# A nanobody against a cytochrome c domain-containing protein

The target is a cytochrome c domain-containing protein from Boreoeutheria, possibly a single domain of it: MKLPGALLLLGAALLLTSGGDCGICPAIKEEVGLLVGPSVPDYLMFVEKYKKDNATLENAKNLKTCVDNKLTEEDKENVLSLLARIDANKYC

The starting nanobody is: QVQLQESGGGLVQAGGSLRLSCAASGRSISNYLMGWYRQAPGKERELVATIYSSGFTDYADSVRGRFTIARDNAKNTVYLQMNSLNPEDTAVYYCNARLMDEETLPIYSYWGQGTQVTVSS

Predicted starting complex, target first:
């Protein structure tokens, strides 16, 4: 398990839980799901919705590649499970 | 609905070139992620090349430097220029169009019928 990477994803998700609603912003849930998912093109298509420049898309490709090479399938499932637990938090 | 029709496949000698075309109808493909996939007998379909609506392109390592994907939105057509072909490029090539139409899912996906490319030694 790559703890520093998981902490960065969790920190980003927590910082972006905004908009006055409890839980995690739907766009962030989609982004994390696509980032750990099986498809590079689908992740980049999502990123392109927000920023279309080549530098951003190349960086997104590099990030997705790093995630695919460094995280095991168990790591990816743990990220999704953690996201789901945060999203279901009743204190919100 | 998007309908896709591939053309340009055929038999070619190793070292040769082919240009595949994917003509789209029903809707403009200008906002679609367009891609070429291939499937050799007994193997899974694999992604070969992608062109995003922004114009960003990406390629499988096995074809990088030999294949070029291009989009012509005025003709509603996507091309795959294939150079320096070798027998391992033999496959049915499929065009794919994908769209993430809303801020969140779903992703819509459409496939063509495929065109056979055979590279002889």

The site is mostly helical. The target's P41, L44, M45 and F46 form a hydrophobic patch, bordered by acidic E30, D42 and E48 and basic K49, K52 and K61. The binder, numbered sequentially rather than by an antibody scheme, meets it mainly through CDR2 and CDR3.

Every structure and outcome here is computed, and none has been tested experimentally. Each step mutates the reference, the best design so far.

## Around the target's M45

What does L33M+L99E do, given that the binder's L33 in CDR1 rests on the target's P41 and M45, while L99 in CDR3 only grazes M45? Predicted binding is reduced, and the starting design remains the reference. M33 keeps P41 but loses M45, and E99 still hardly touches the target. The lost packing could be responsible, as could an acid added to a loop facing the target's D42.

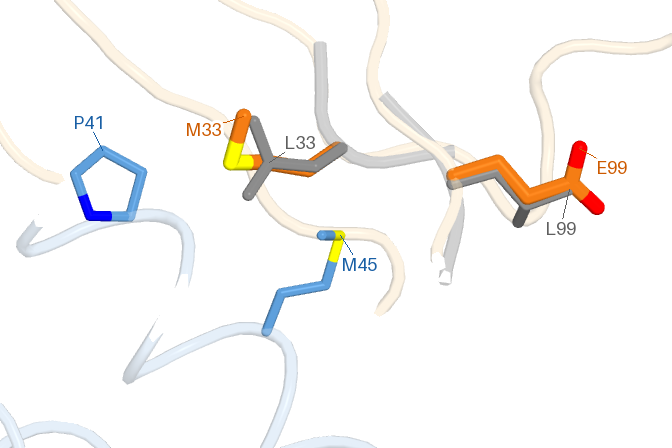
L33M+L99E beside the target's P41 and M45, with old side chains gray, new ones orange and target residues blue. Here and below, any dashes link polar atoms that lie close in one sampled model; a bond that most other predictions lack is treated as absent in the text.

## CDR2 and the helix carrying E48

The binder's Y52 lies on the target's P41, L44 and M45, and F56 on L44, N54, L57 and E58. What follows from Y52R+F56L? Predicted binding is greatly reduced, and no reliable pose emerges. Removing two rings while putting a charge on the hydrophobic patch probably disrupts the packing.

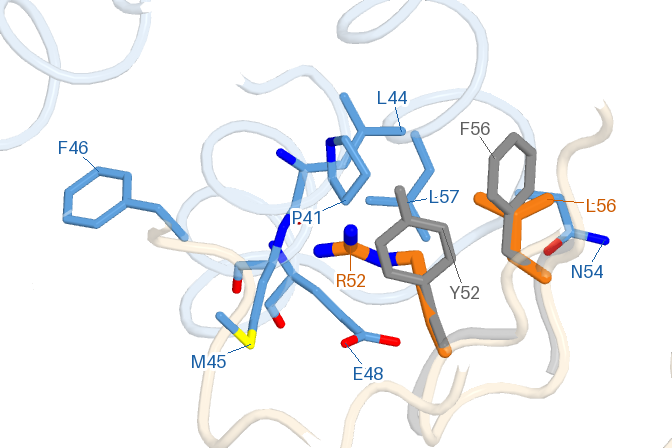
Y52R+F56L overlaid on the reference pose, near the target's P41, L44, M45 and L57.

What about Y52R+S54R, which also replaces a serine that hydrogen-bonds to the target's E48 and touches K52? Again predicted binding is sharply reduced, with no dependable placement. Arginine could in principle pair with E48, but at 54 it would also approach the positive K52.

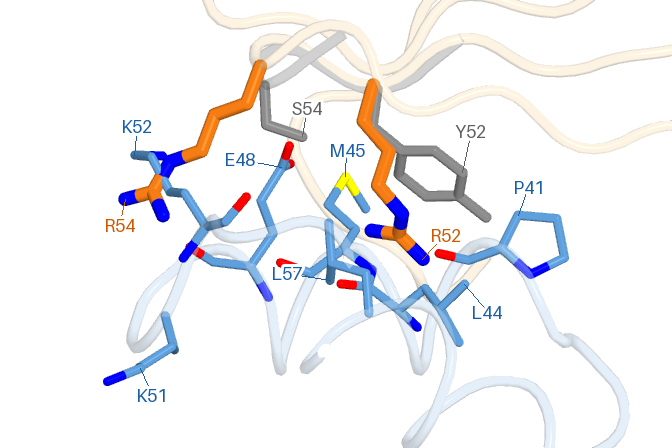
Y52R+S54R overlaid on the reference pose, near the target's M45, E48 and K52.

How does Y52F+D58Y fare, keeping a ring on the hydrophobic patch while replacing the aspartate that forms a salt bridge with the target's K61? The result is a large reduction in predicted binding and an uncertain pose. Tyrosine cannot make that salt bridge, though the missing hydroxyl at 52 may matter too.

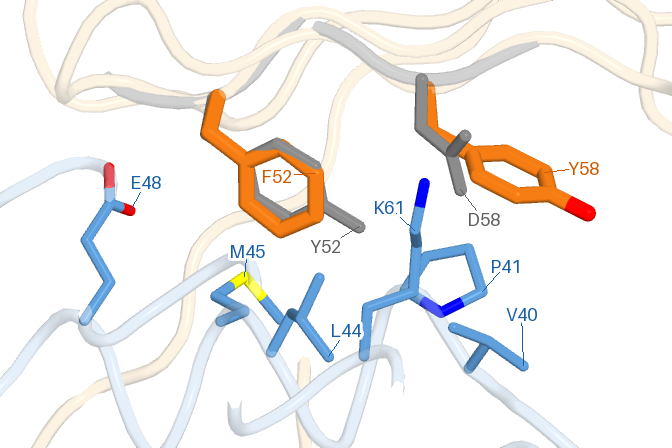
Y52F+D58Y overlaid on the reference pose, near the target's P41, L44 and K61.

Now consider L33F+S54G. What happens when the leucine on the target's P41 and M45 grows and the serine bonded to E48 loses its side chain? Predicted binding is reduced, so the starting design stands. F33 trades P41 for E48, and G54 keeps only its backbone hydrogen bond to E48. The ring may be too bulky, or glycine may leave too little contact.

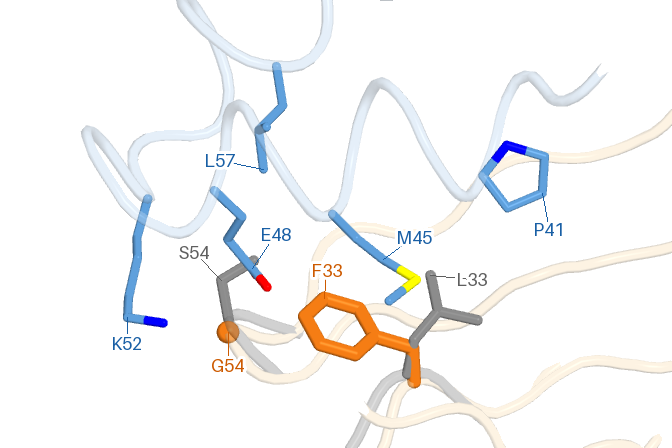
L33F+S54G with the target's P41, M45, E48 and K52.

## CDR3 and the neighbouring loops

The binder's S53 hydrogen-bonds to the target's E48 through both backbone and side chain, while R98 pairs with D42 and leans on M45. Where does S53Q+R98K lead? Predicted binding is improved, and this becomes the reference. Q53 retains only the backbone bond, and K98 makes the same contacts as arginine. These contacts do not explain the gain.

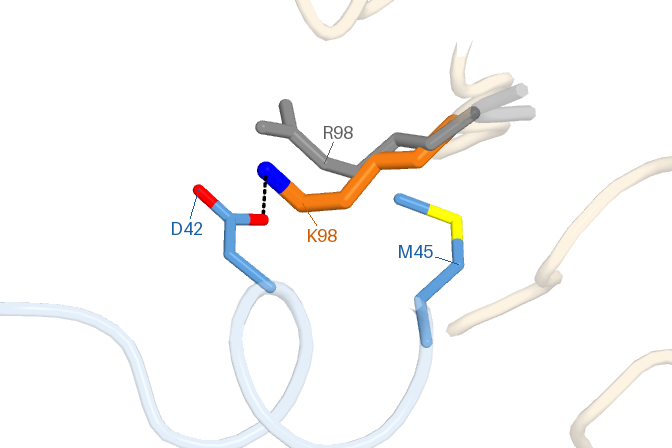
R98K beside the target's D42 and M45.

What comes of Y52W+T104H, changing the tyrosine on the hydrophobic patch and a threonine now hydrogen-bonded to the target's E30? Predicted binding is greatly reduced, and neither mutation is kept. Yet W52 adds packing on E48 and a hydrogen bond to P41's backbone. H104 gives up the E30 bond but reaches F46 and bonds to Y50, and the binder's Q53 bonds to K52. Extra contacts are no guarantee, and the cause remains unclear.

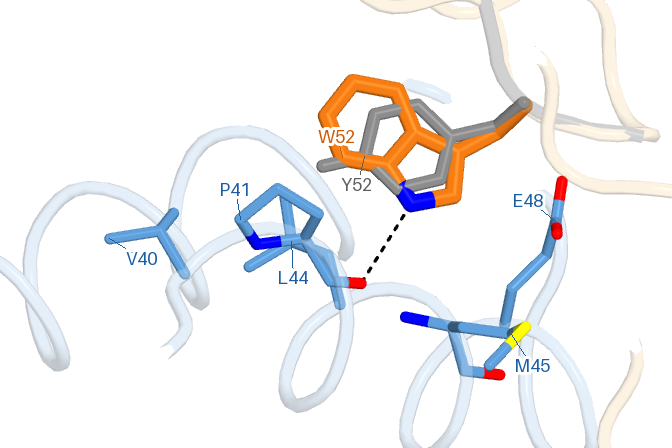
Y52W among the target's P41, L44, M45 and E48.

The binder's L33 still covers the target's P41 and M45, while L105 only brushes E30. What is the effect of L33V+L105F? This pair improves predicted binding and is carried forward. F105 spreads across P26, A27, E30, F46 and K49. V33 keeps only M45, but the binder's T50 and K98 now meet P41. Although T104 loses E30 and M100 loses K49, the broader packing plausibly outweighs this.

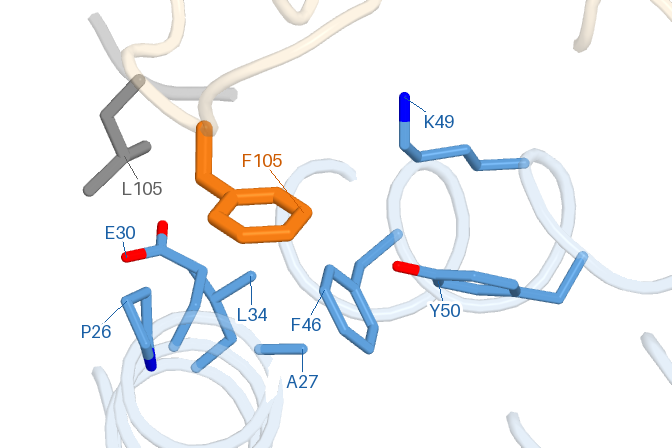
L105F against the target's P26, A27, E30, F46 and K49.

What if E102T+F105E replaces that ring, along with a glutamate whose backbone bonds to the target's K49? Predicted binding is essentially unchanged, and the reference stays. T102 scarcely reaches K49, while E105 forms a salt bridge with it but sits close to the like-charged E30. The bridge may offset the lost packing, so a ring is apparently not the only option here.

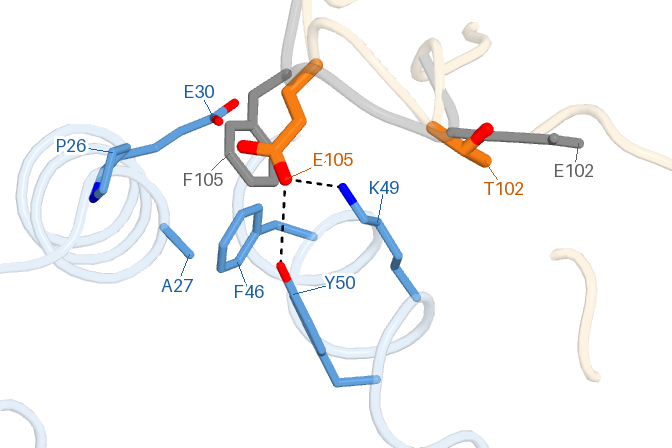
E102T+F105E near the target's E30, F46 and K49.

How about S54A+K98R, altering the serine on the target's E48 and K52 and the lysine on P41, D42 and M45? Predicted binding holds about level, so the pair is not adopted. A54 keeps the backbone bond to E48 and the contact with K52. R98 keeps D42 and M45, though both it and the binder's T50 are off P41. The serine hydroxyl seems dispensable, and either base can serve D42.

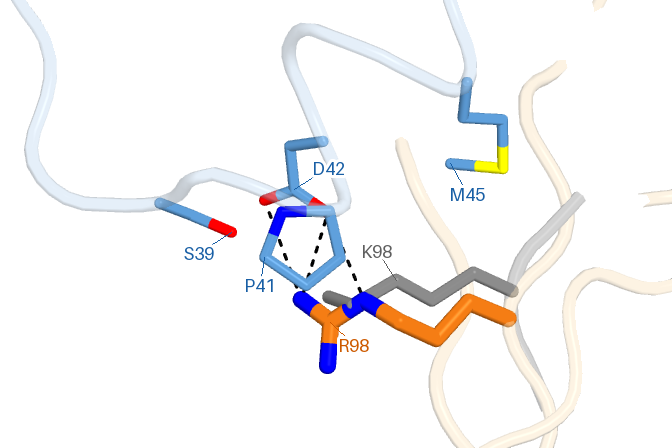
K98R with the target's P41, D42 and M45.

## CDR2 and the surface toward L57

The binder's Y52 now rests on the target's P41 and L44, with S54 still on E48 and K52. What does Y52W+S54R bring? Predicted binding is severely reduced, and the binder has no trustworthy pose. Two large side chains may crowd the loop. Every replacement of Y52 has fared badly, though always alongside another mutation.

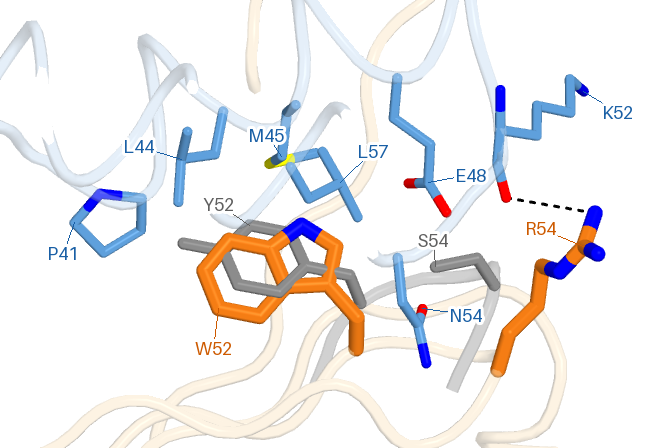
Y52W+S54R overlaid on the reference pose, near the target's P41, L44, E48 and K52.

And S54I+L99K, which changes that same serine and the leucine skimming the target's M45? Improved predicted binding makes this the new reference. I54 preserves the backbone bond to E48 and packs against E48, K52, D53, N54 and L57. The binder's Y52 also gains L57, while F56 lets go of N54. Isoleucine probably fills space that serine left open. K99 makes little contact, but its charge might contribute.

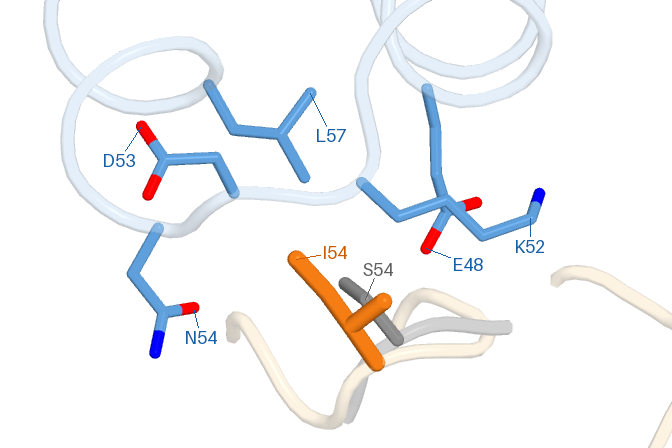
S54I among the target's E48, K52, D53, N54 and L57.

With the binder's F56 on the target's L44, L57 and E58, and E102 just reaching K49, how does F56Y+E102M turn out? Predicted binding is reduced by a wide margin. Y56 exchanges L44 for N54, and M102 meets K49 and Y50. Meanwhile the binder's T50, I54 and M100 each lose a contact. The hydroxyl may displace the ring, and removing an acid near K49 could also cost something.

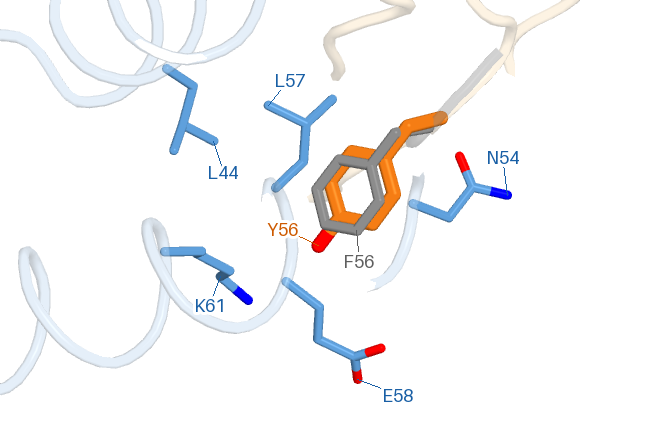
F56Y beside the target's L44, N54, L57 and E58.

What does F56L+K99L do, shrinking the ring on the target's L44, L57 and E58 and restoring leucine at the fringe of M45? It reduces predicted binding, leaving the reference in place. L56 misses L44, the binder's Y52 loses L57, and L99 remains peripheral. Both replacements at 56 lose L44, suggesting that phenylalanine fits best, although the lost charge at 99 may also count.

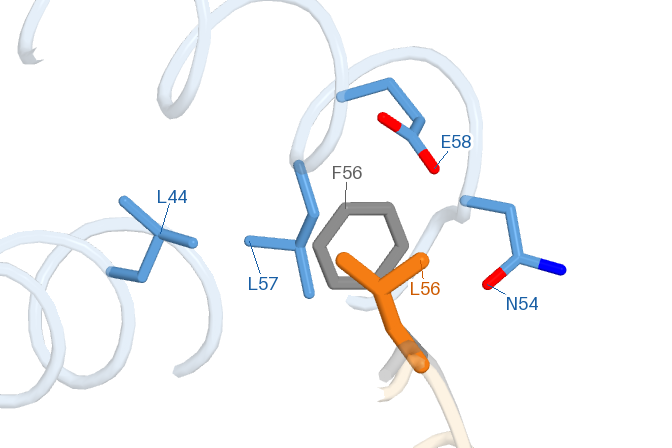
F56L near the target's L44, L57 and E58.

## The charged rim

The binder's D58 pairs with the target's K61, and F105 covers P26, A27, E30 and F46. What results from D58E+F105S? Predicted binding is reduced, and the pair is dropped. E58 still touches K61 but forms no salt bridge, suggesting that length matters as well as charge. S105 offers only a hydrogen bond to E30, probably too little to replace the ring, and the binder's T104 loses its backbone bond to K49.

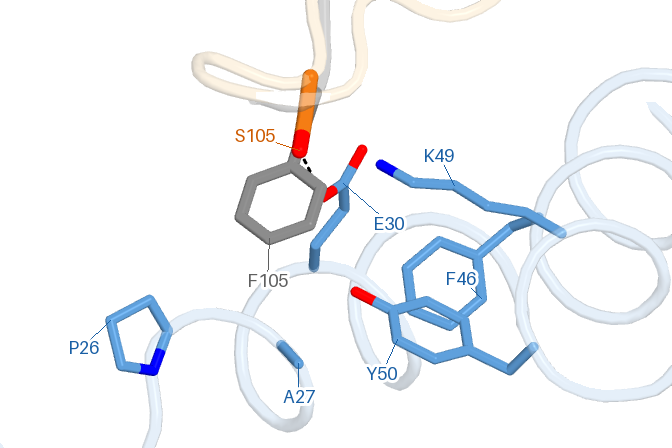
F105S with the target's P26, A27, E30 and F46.

What happens with I54E+T104E, where isoleucine packs from the target's E48 across to L57 and threonine's backbone bonds to K49? A steep reduction in predicted binding follows, with no credible pose. The binder's E54 would lie near the target's E48 and D53, and E104 near E30, so repulsion is a reasonable explanation.

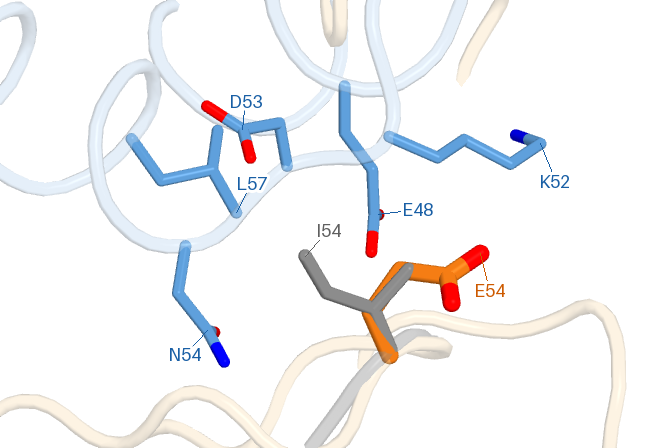
I54E overlaid on the reference pose, near the target's E48, K52, D53 and L57.

## What the target wants

The best design carries L33V+S53Q+S54I+R98K+L99K+L105F. Its predicted binding is greatly improved over the start, and its interface is modelled with confidence: QVQLQESGGGLVQAGGSLRLSCAASGRSISNYVMGWYRQAPGKERELVATIYQIGFTDYADSVRGRFTIARDNAKNTVYLQMNSLNPEDTAVYYCNAKKMDEETFPIYSYWGQGTQVTVSS

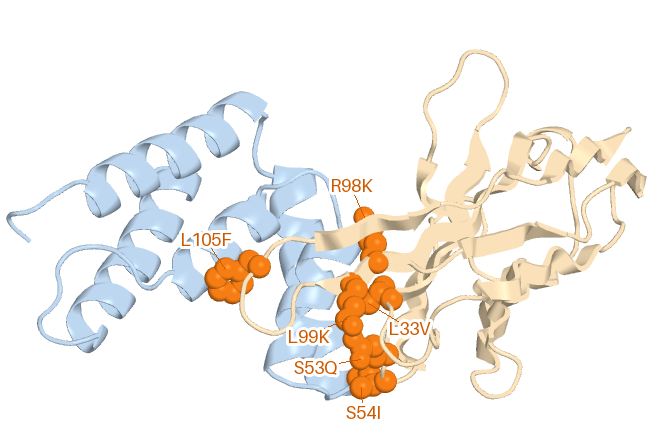
The final complex, with the target pale blue, the binder pale orange and the side chains that differ from the start as orange spheres.

Because the mutations came in pairs, individual preferences remain inferences. The predictions favor a hydrophobic centre, with the binder's Y52 and F56 over the target's P41, L44 and L57, and a compact V33, together with M100 and I107, on M45. They favor an uncharged side chain at binder position 54, preferably isoleucine, with the backbones of 53 and 54 bonded to the target's E48.

At the rim, they favor aspartate at binder position 58 for the target's K61 and a base at 98 for D42. Phenylalanine at 105 suits the surface around P26 and F46, although glutamate paired with K49 appears tolerable. Lysine at 99 belongs to the best design but has no clear contact role.

The changes to avoid, on these predictions, are replacing Y52 or F56, enlarging 33, putting either charge at 54, swapping T104 for histidine or glutamate, and giving up the salt bridge at 58.